Editing a minibinder against Legionella coenzyme PQQ synthesis protein D

The target was coenzyme PQQ synthesis protein D from Legionella, possibly a single domain of it, and the binder was an 82-residue miniprotein. Every structure here, and every gain, loss or tie, is a computed estimate rather than a measurement.

Target sequence: MELSFLECTIRKHPEVCTTLIDNELVVMGPDDNIYYRINASGIKIWDFLEAPCTIKDVINYIASYYGVEQHCVFEDVQAFLVCLLEKKSYVMFLAKLTSNK

Starting design: QKKYPPISETEVAEVEYPENADWEPKEDNVEEFELENEDGYTATAYYRPSDKRLILKPDDPGVSEATANSLTIEFLKIILKQ

Folding the sequences together gives this model.
């Protein structure tokens, strides 16, 4: 993981539709036809993404939540976030806003 | 050995909506479900578990996207709760 990726700021996409079914979260983007489910552990990450945070912040949060060191959760949290980022309707990078307004 | 539960995100369904009222499934491995949402709208879902393909056929083909999504949620309640 390059340091610049861990410092990227992300947030869940504000238009993602979710519903809770049997303790799992079903997620679908506004322009998407694919429904995904996020298990209970993933919901903890999802809820953390309500506010902007860095990828490193998510790793620190999950490690603290389960009482483990960051290296223990690093790969699993990173893989989860990369999957959500690749599904452009679920999690978004907060790029710098342009000053053209 | 991990000291925490698995963290996962998995595909459940990729949804298609036929616009043709005459459309019918031609495939052998499609499971059929009858759906009704809280507002009383109804649909038939044709689902292939092997690749998560869902064809949602609302009984009223003019339903809104929100209504179609609510019917898809009723389908997901069936397969995820069982």
């Amino acid at each position: 993981m390059e340091l610049s990726f861990l410092e990227c700021t992300i947030r869940k996409h504000p238009e993602v539709c979710t519903t809770l079914i049997d303790n799992e979260l079903v997620v679908m983007g506004p322009d998407d036809n694919i429904y995904y489910r996020i298990n209970a552990s993933g919901i903890k990450i999802w809820d953390f993404l309500e506010a902007p945070c860095t990828i490193k912040d998510v790793i620190n949060y999950i490690a603290s939540y389960y009482g483990v060191e960051q290296h223990c959760v690093f790969e699993d949290v990173q893989a989860f976030l990369v999957c959500l980022l690749e599904k452009k309707s679920y999690v978004m990078f907060l790029a710098k806003l342009t000053s053209n307004k | 050995q991990k000291k925490y539960p698995p963290i996962s995100e998995t595909e459940v369904a990729e949804v298609e909506y036929p616009e043709n009222a005459d459309w019918e499934p031609k495939e052998d491995n499609v499971e059929e479900f009858e759906l009704e949402n809280e507002d009383g709208y109804t649909a038939t879902a044709y689902y292939r578990p092997s690749d998560k393909r869902l064809i949602l056929k609302p009984d009223d083909p003019g339903v809104s996207e929100a209504t179609a999504n609510s019917l898809t949620i009723e389908f997901l309640k069936i397969i995820l709760k069982q």

The binder's first strand, positions 9 to 15, paired backbone to backbone with the target stretch from N33 to R37. The preceding loop hydrogen-bonded to target N39 and S41 and set binder Y4 and I7 against the target's helices. A binder helix, through positions 69 to 80, lay over target T19, I21, Y35 and R37. Each candidate was made from the best design so far, the incumbent, and compared with it. Edits came in pairs, so an outcome could seldom be assigned to either alone.

1. The first candidate changed E to R at position 9 and V to Y at position 12. Binder E9 had touched target Y36 and F80 and formed a salt bridge with K87, while binder V12 paired with target Y35 and rested on Y36 and R37. The predicted outcome was a large loss. No reliable pose emerged, so charge repulsion at 9 or crowding at 12 remained guesses.

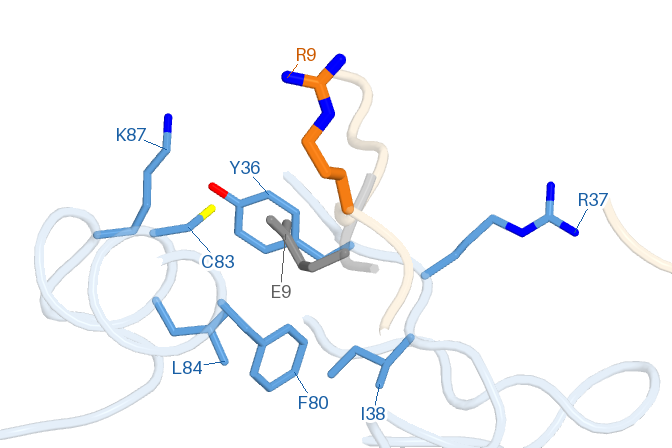
E to R at position 9 near target Y36, F80 and K87, with the old side chain gray, the new one orange and target residues blue. In every panel, a dashed line is a polar contact in that particular model; the text follows the consensus of the predictions, so the two can differ.

2. The edits were S to T at position 8, which hydrogen-bonded to target N39, and E to R at position 14, which lay against target I34. Predicted affinity went up, and this candidate became the incumbent. Both positions kept their contacts, and binder I73 reached target Y35. Threonine retains the hydroxyl and favors an extended backbone, while arginine may suit the acidic residues near target I34 in sequence.

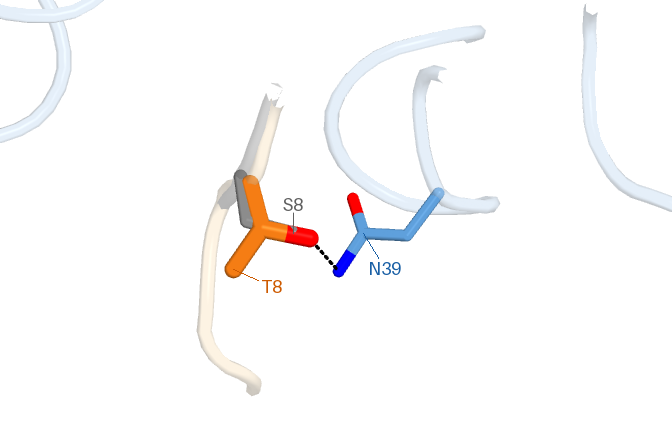
S to T at position 8, beside target N39.

3. This candidate took I to E at position 7 and E to D at position 9. Binder I7 had nestled against target S41, I45 and F80, and binder E9 now met target Y36, I38 and F80, with a salt bridge to K88. Modelled binding seemed far weaker. Both new side chains made only glancing contact, and binder K2 and Y4 lost their polar links to the target. A charge on I7's largely hydrophobic patch probably unsettled the loop.

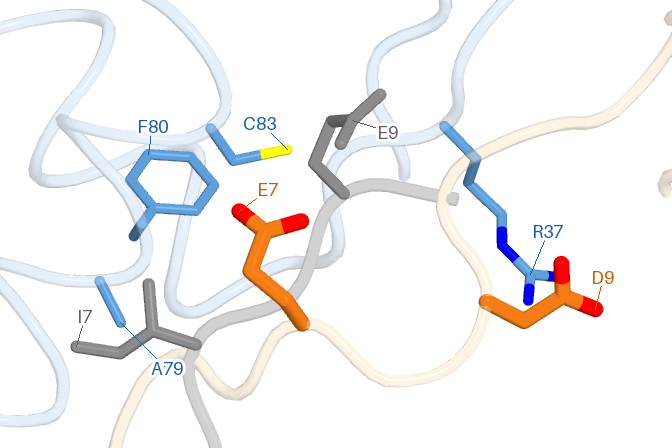
I to E at position 7 and E to D at position 9 near target R37 and F80, with the old binder laid onto the new pose.

4. Next came R to Y at position 14, against target I34, and T to V at position 72, against target Y35. The computed hold was neither tighter nor looser, so the incumbent stayed. The tyrosine added target N33, and the valine stayed on Y35. That ring gained binder V12 and N69 but lost I73, suggesting a reshuffle with little net benefit.

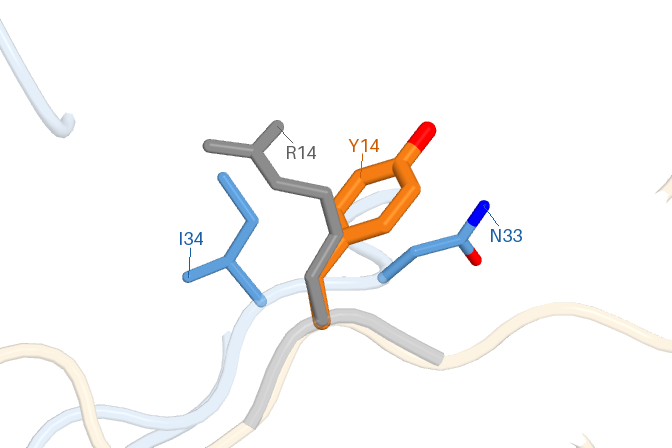
R to Y at position 14, beside target N33 and I34.

5. The edits were E to W at position 9, which sat among target Y36, I38, F80 and K88, and E to R at position 11, which lay on target I34 and Y36. The predicted result was a wash, and neither was kept. Arginine preserved the old contacts, while tryptophan gave up the salt bridge and extended to target V27, L84, K87 and Y90. The site evidently had room for a large ring, but wider contact brought the pair no advantage.

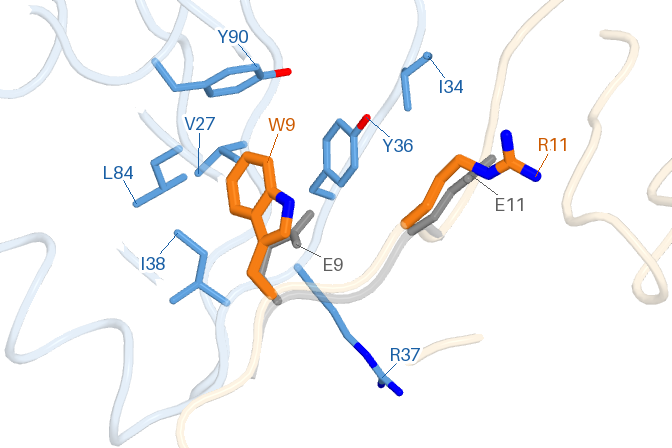
E to W at position 9 and E to R at position 11, with target I34, Y36, I38, L84 and Y90.

6. This candidate changed T to I at position 72, on target Y35, and L to I at position 80, on target I21 and R37. Expected affinity rose, making it the new incumbent. Both isoleucines kept the same partners, although binder I73 slipped off target Y35. A larger nonpolar side chain at 72 may have covered that ring better, but the contacts did not settle the cause.

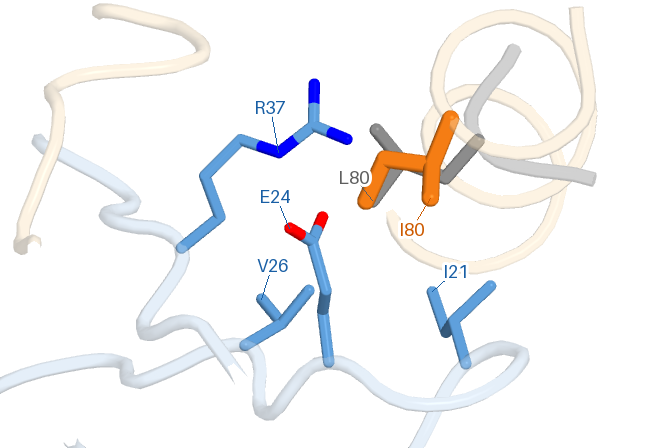
L to I at position 80, near target I21, V26 and R37.

7. Here the edits were E to F at position 9 and A to N at position 13. In this incumbent, binder E9 touched target Y36, I38, F80 and L84, and binder A13 paired with the backbone of target Y35. Predicted binding appeared much weaker. Phenylalanine added target C83, K87 and Y90, and the pairing survived, but binder I80 left target R37. Since tryptophan had been tolerated at 9, suspicion fell on the larger, polar residue at 13.

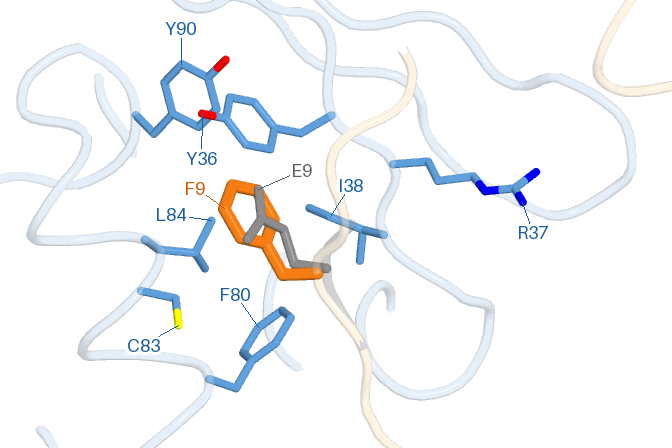
E to F at position 9, among target Y36, I38, F80, L84 and Y90.

8. The candidate carried Y to E at position 4 and R to I at position 14. Binder Y4 had lain against target Y66, C72, V73 and D76, hydrogen-bonding to D76 and the C72 backbone, while binder R14 touched target I34. The modelled grip was far looser. Isoleucine still met I34, but glutamate lost the hydrogen bonds and touched target Y66, V68 and V73. An acid was probably a poor match for this nonpolar patch bordered by D76.

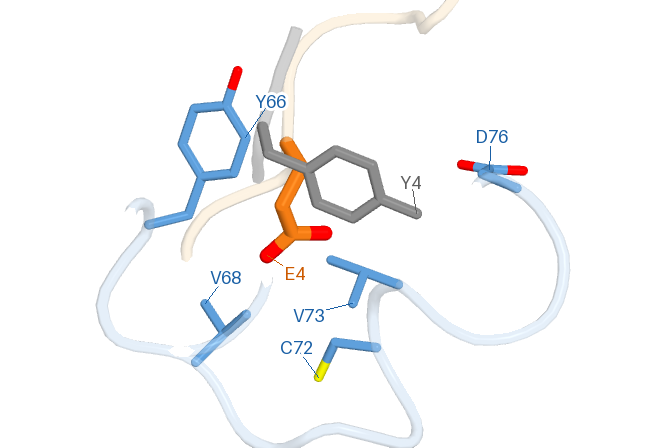
Y to E at position 4, near target Y66, C72, V73 and D76.

9. The edits were V to H at position 15 and I to L at position 72. Both old side chains had touched target Y35, and binder V15 also made backbone bonds to target N33. The calculation gave a large loss. Leucine stayed on Y35, but histidine kept only the backbone bonds. Binder N69 also lost its hydrogen bond to target Y35, and binder I73 left target T19, suggesting that the helix had shifted.

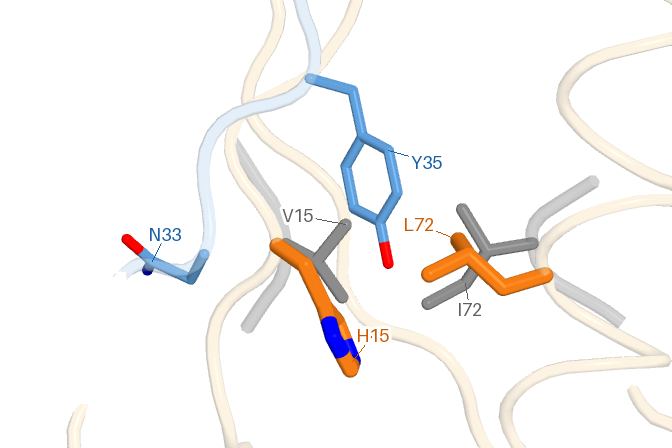
V to H at position 15 and I to L at position 72, beside target N33 and Y35.

10. Next were A to V at position 13, paired with target Y35, and L to W at position 76, resting on target V26 and Y35. Predicted affinity fell sharply. The pairing held, tryptophan reached target R37, and binder E11 gained backbone and salt-bridge links to R37. However, binder T8 lost its backbone bonds to target N39, and binder I7 left target S41. The added bulk may have pushed the strand and loop out of place.

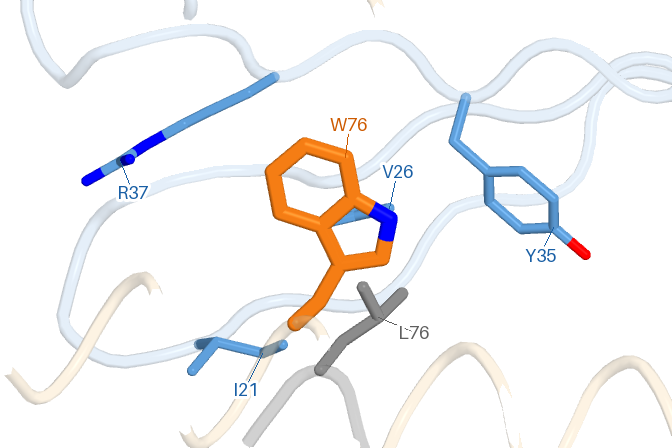
L to W at position 76, near target V26, Y35 and R37.

11. This candidate had T to V at position 8, hydrogen-bonded to target N39, and V to L at position 15, touching target N33 and Y35. Computed binding seemed weaker than the incumbent's. Backbone bonds persisted, but valine had no hydroxyl for N39, and leucine packed against N33 instead of Y35. Binder N69, I73 and I80 also lost contacts. The missing hydroxyl and a less snug helix were both plausible causes.

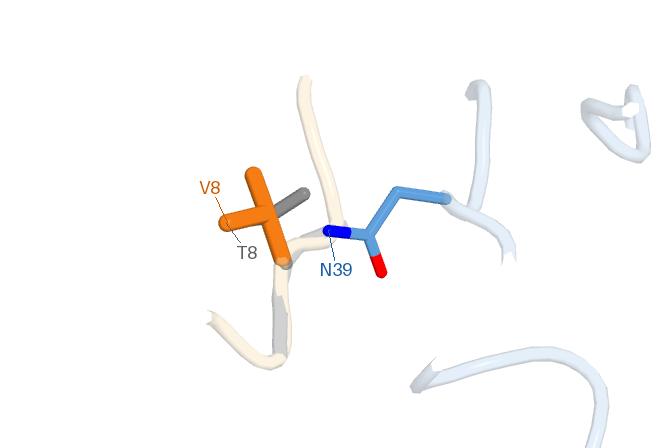
T to V at position 8, beside target N39.

12. The edits were Y to L at position 4, hydrogen-bonded to target C72 and D76, and I to Q at position 80, against target I21 and R37. The expected hold loosened greatly. Glutamine bonded to the I21 backbone but left R37. Leucine touched target Y66, V68 and V73 without hydrogen bonds, just as glutamate had, suggesting that nonpolar character alone could not replace tyrosine's reach and hydroxyl.

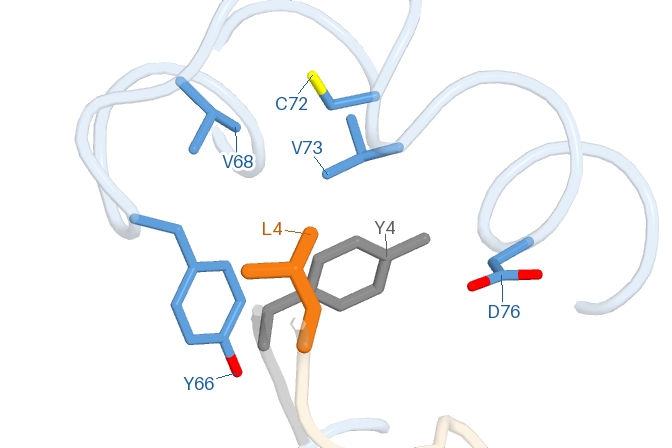
Y to L at position 4, near target Y66, V68, V73 and D76.

13. The candidate changed A to P at position 13, paired with the target Y35 backbone, and I to T at position 72, on that residue's ring. The predicted outcome was a heavy loss, and no dependable pose was found. Earlier incumbents had carried threonine at 72, so proline was the likelier cause: it lacks a backbone amide hydrogen and disrupts strand pairing.

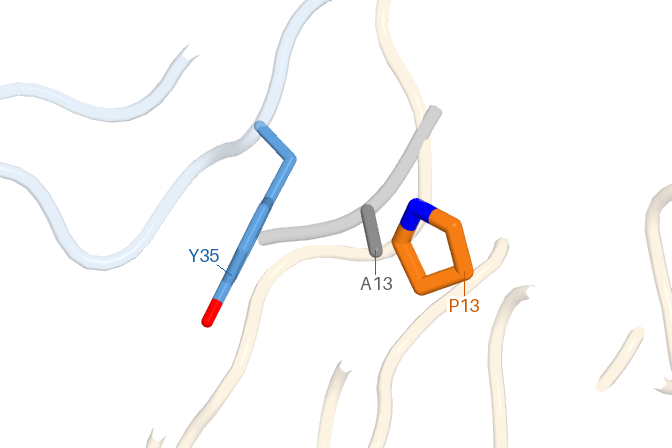
A to P at position 13, beside target Y35.

14. Here the edits were E to D at position 11, on target I34 and Y36, and I to D at position 73, on target T19. Modelled affinity went down. Binder D11 lost target I34, binder D73 only grazed target T19, and the hydrogen bond from binder N69 to target Y35 disappeared. Aspartate was probably too short and polar for these packing roles.

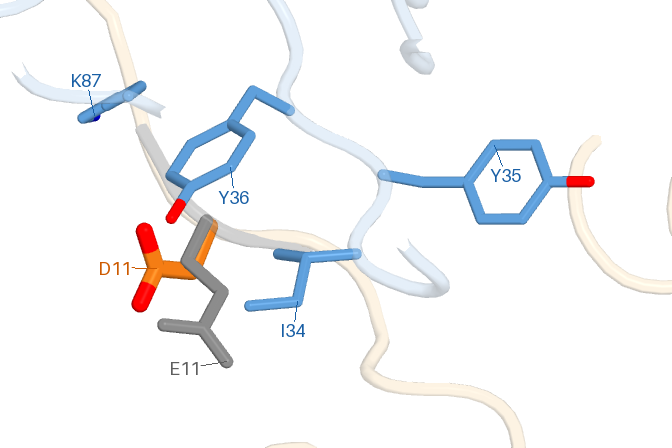
E to D at position 11, near target I34, Y36 and K87.

15. This candidate paired T to I at position 10, whose backbone bonded to target R37, with E to D at position 11, which lay on target I34 and Y36. Predicted binding looked far weaker. Isoleucine kept the backbone bond, and aspartate again lost I34. Shortening position 11 probably contributed, though the contacts did not explain the size of the drop.

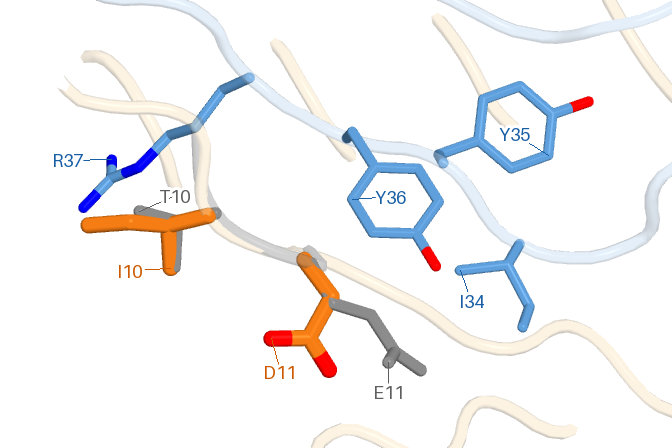
T to I at position 10 and E to D at position 11, with target I34, Y36 and R37.

16. The edits were E to G at position 9, among target Y36, I38, F80 and L84, and V to L at position 15, by target N33 and Y35. The computed hold was unchanged, and the incumbent remained. Glycine made only a backbone hydrogen bond to Y36, and leucine left Y35, which binder A13 now touched. Binder E11 and V12 came off target Y36. Glutamate had perhaps contributed little in this hydrophobic site, and the tie shifted suspicion in candidate 11 toward position 8.

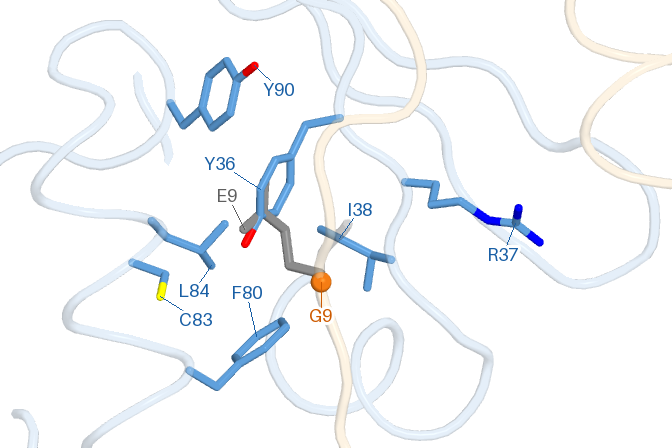
E to G at position 9, near target Y36, I38, F80 and L84.

17. Next came P to E at position 6, whose backbone bonded to target N39 and S41, and I to M at position 73, on target T19. The prediction was a loss. The backbone bonds remained and methionine added target Y35, but binder N69 lost its hydrogen bond to that tyrosine. Methionine may have displaced that bond, or the loop may have missed proline's rigidity.

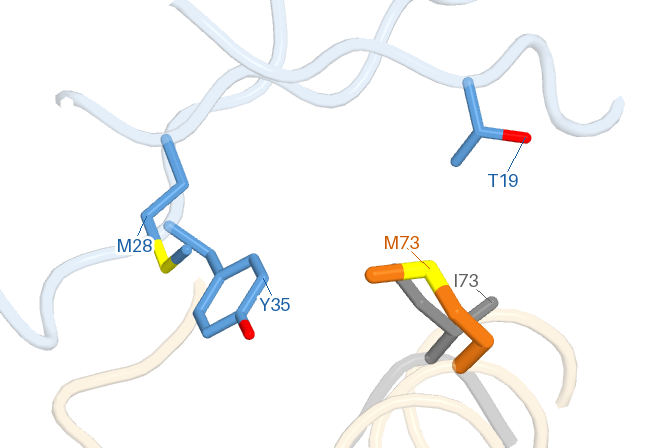
I to M at position 73, near target T19, M28 and Y35.

18. The candidate took R to Q at position 14, against target I34, and L to F at position 76, against target V26 and Y35. Expected affinity declined. The contacts were unchanged and offered no explanation. Together with the earlier tryptophan, the result hinted that an aromatic ring fitted position 76 less well than leucine.

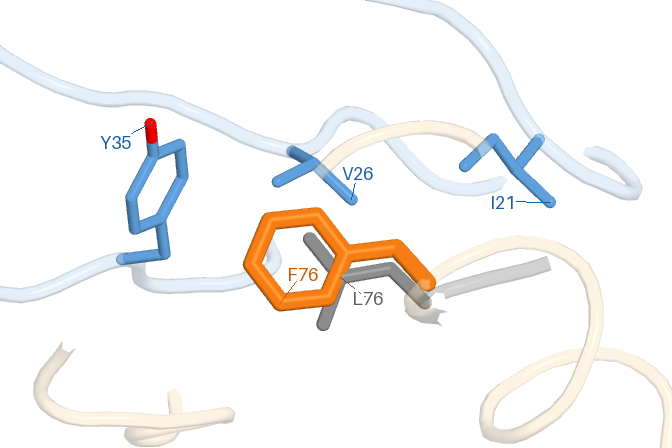
L to F at position 76, near target I21, V26 and Y35.

19. The edits were E to I at position 9, among target Y36, I38, F80 and L84, and N to H at position 69, hydrogen-bonded to target Y35. Predicted binding was stronger, and this candidate became the incumbent. Isoleucine added target C83, and histidine both kept the hydrogen bond and packed against Y35, although binder I7 lost target I45. Either a better hydrophobic match at 9 or the ring contact at 69 could have supplied the gain.

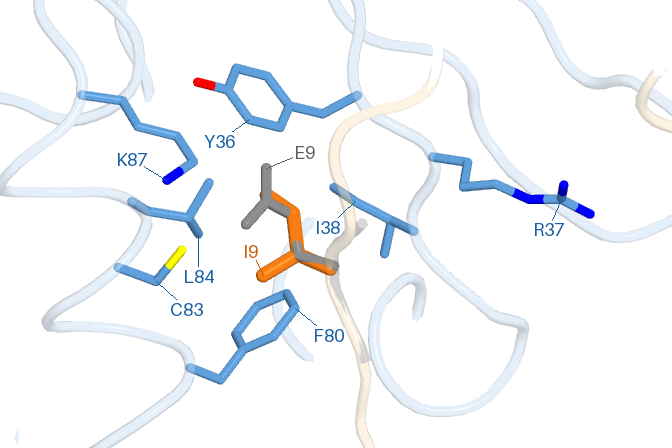
E to I at position 9, among target Y36, I38, F80, C83 and L84.

Candidate 19 was the best overall, with a confidently modelled interface and predicted binding far stronger than the starting design's. It carried T8 and R14 from candidate 2, I72 and I80 from candidate 6, and I9 and H69 from its own edits.

Final design: QKKYPPITITEVARVEYPENADWEPKEDNVEEFELENEDGYTATAYYRPSDKRLILKPDDPGVSEATAHSLIIEFLKIIIKQ

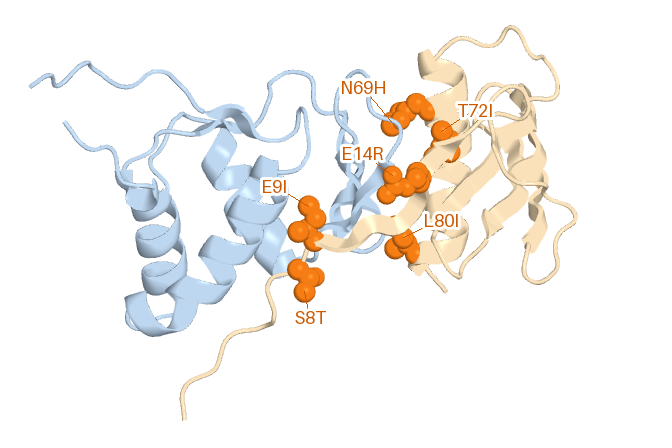
The whole final complex, with the target pale blue, the binder pale orange and side chains that differ from the start as orange spheres.

For this target, the predictions favored a binder strand paired along target N33 to R37, with small alanine at binder position 13 and a side chain at 11 long enough to reach target I34. Position 9 did best with isoleucine by target Y36, I38, F80 and L84, while arginine or tyrosine served at 14. In the binder loop, they favored tyrosine at 4 to bond with target C72 and D76, proline at 6, isoleucine at 7 against target F80, and a hydroxyl at 8 for target N39.

On the binder helix, the favored residues were histidine at 69, able to hydrogen-bond and pack with target Y35, and aliphatic I72, I73, L76 and I80 covering target Y35, T19, V26 and I21. With the caution that edits were always paired, the predictions argued against replacing binder Y4 or A13, placing acids at 7 or 73, shortening 11 to aspartate, putting aromatics at 76, or losing the hydrogen bond between position 69 and target Y35.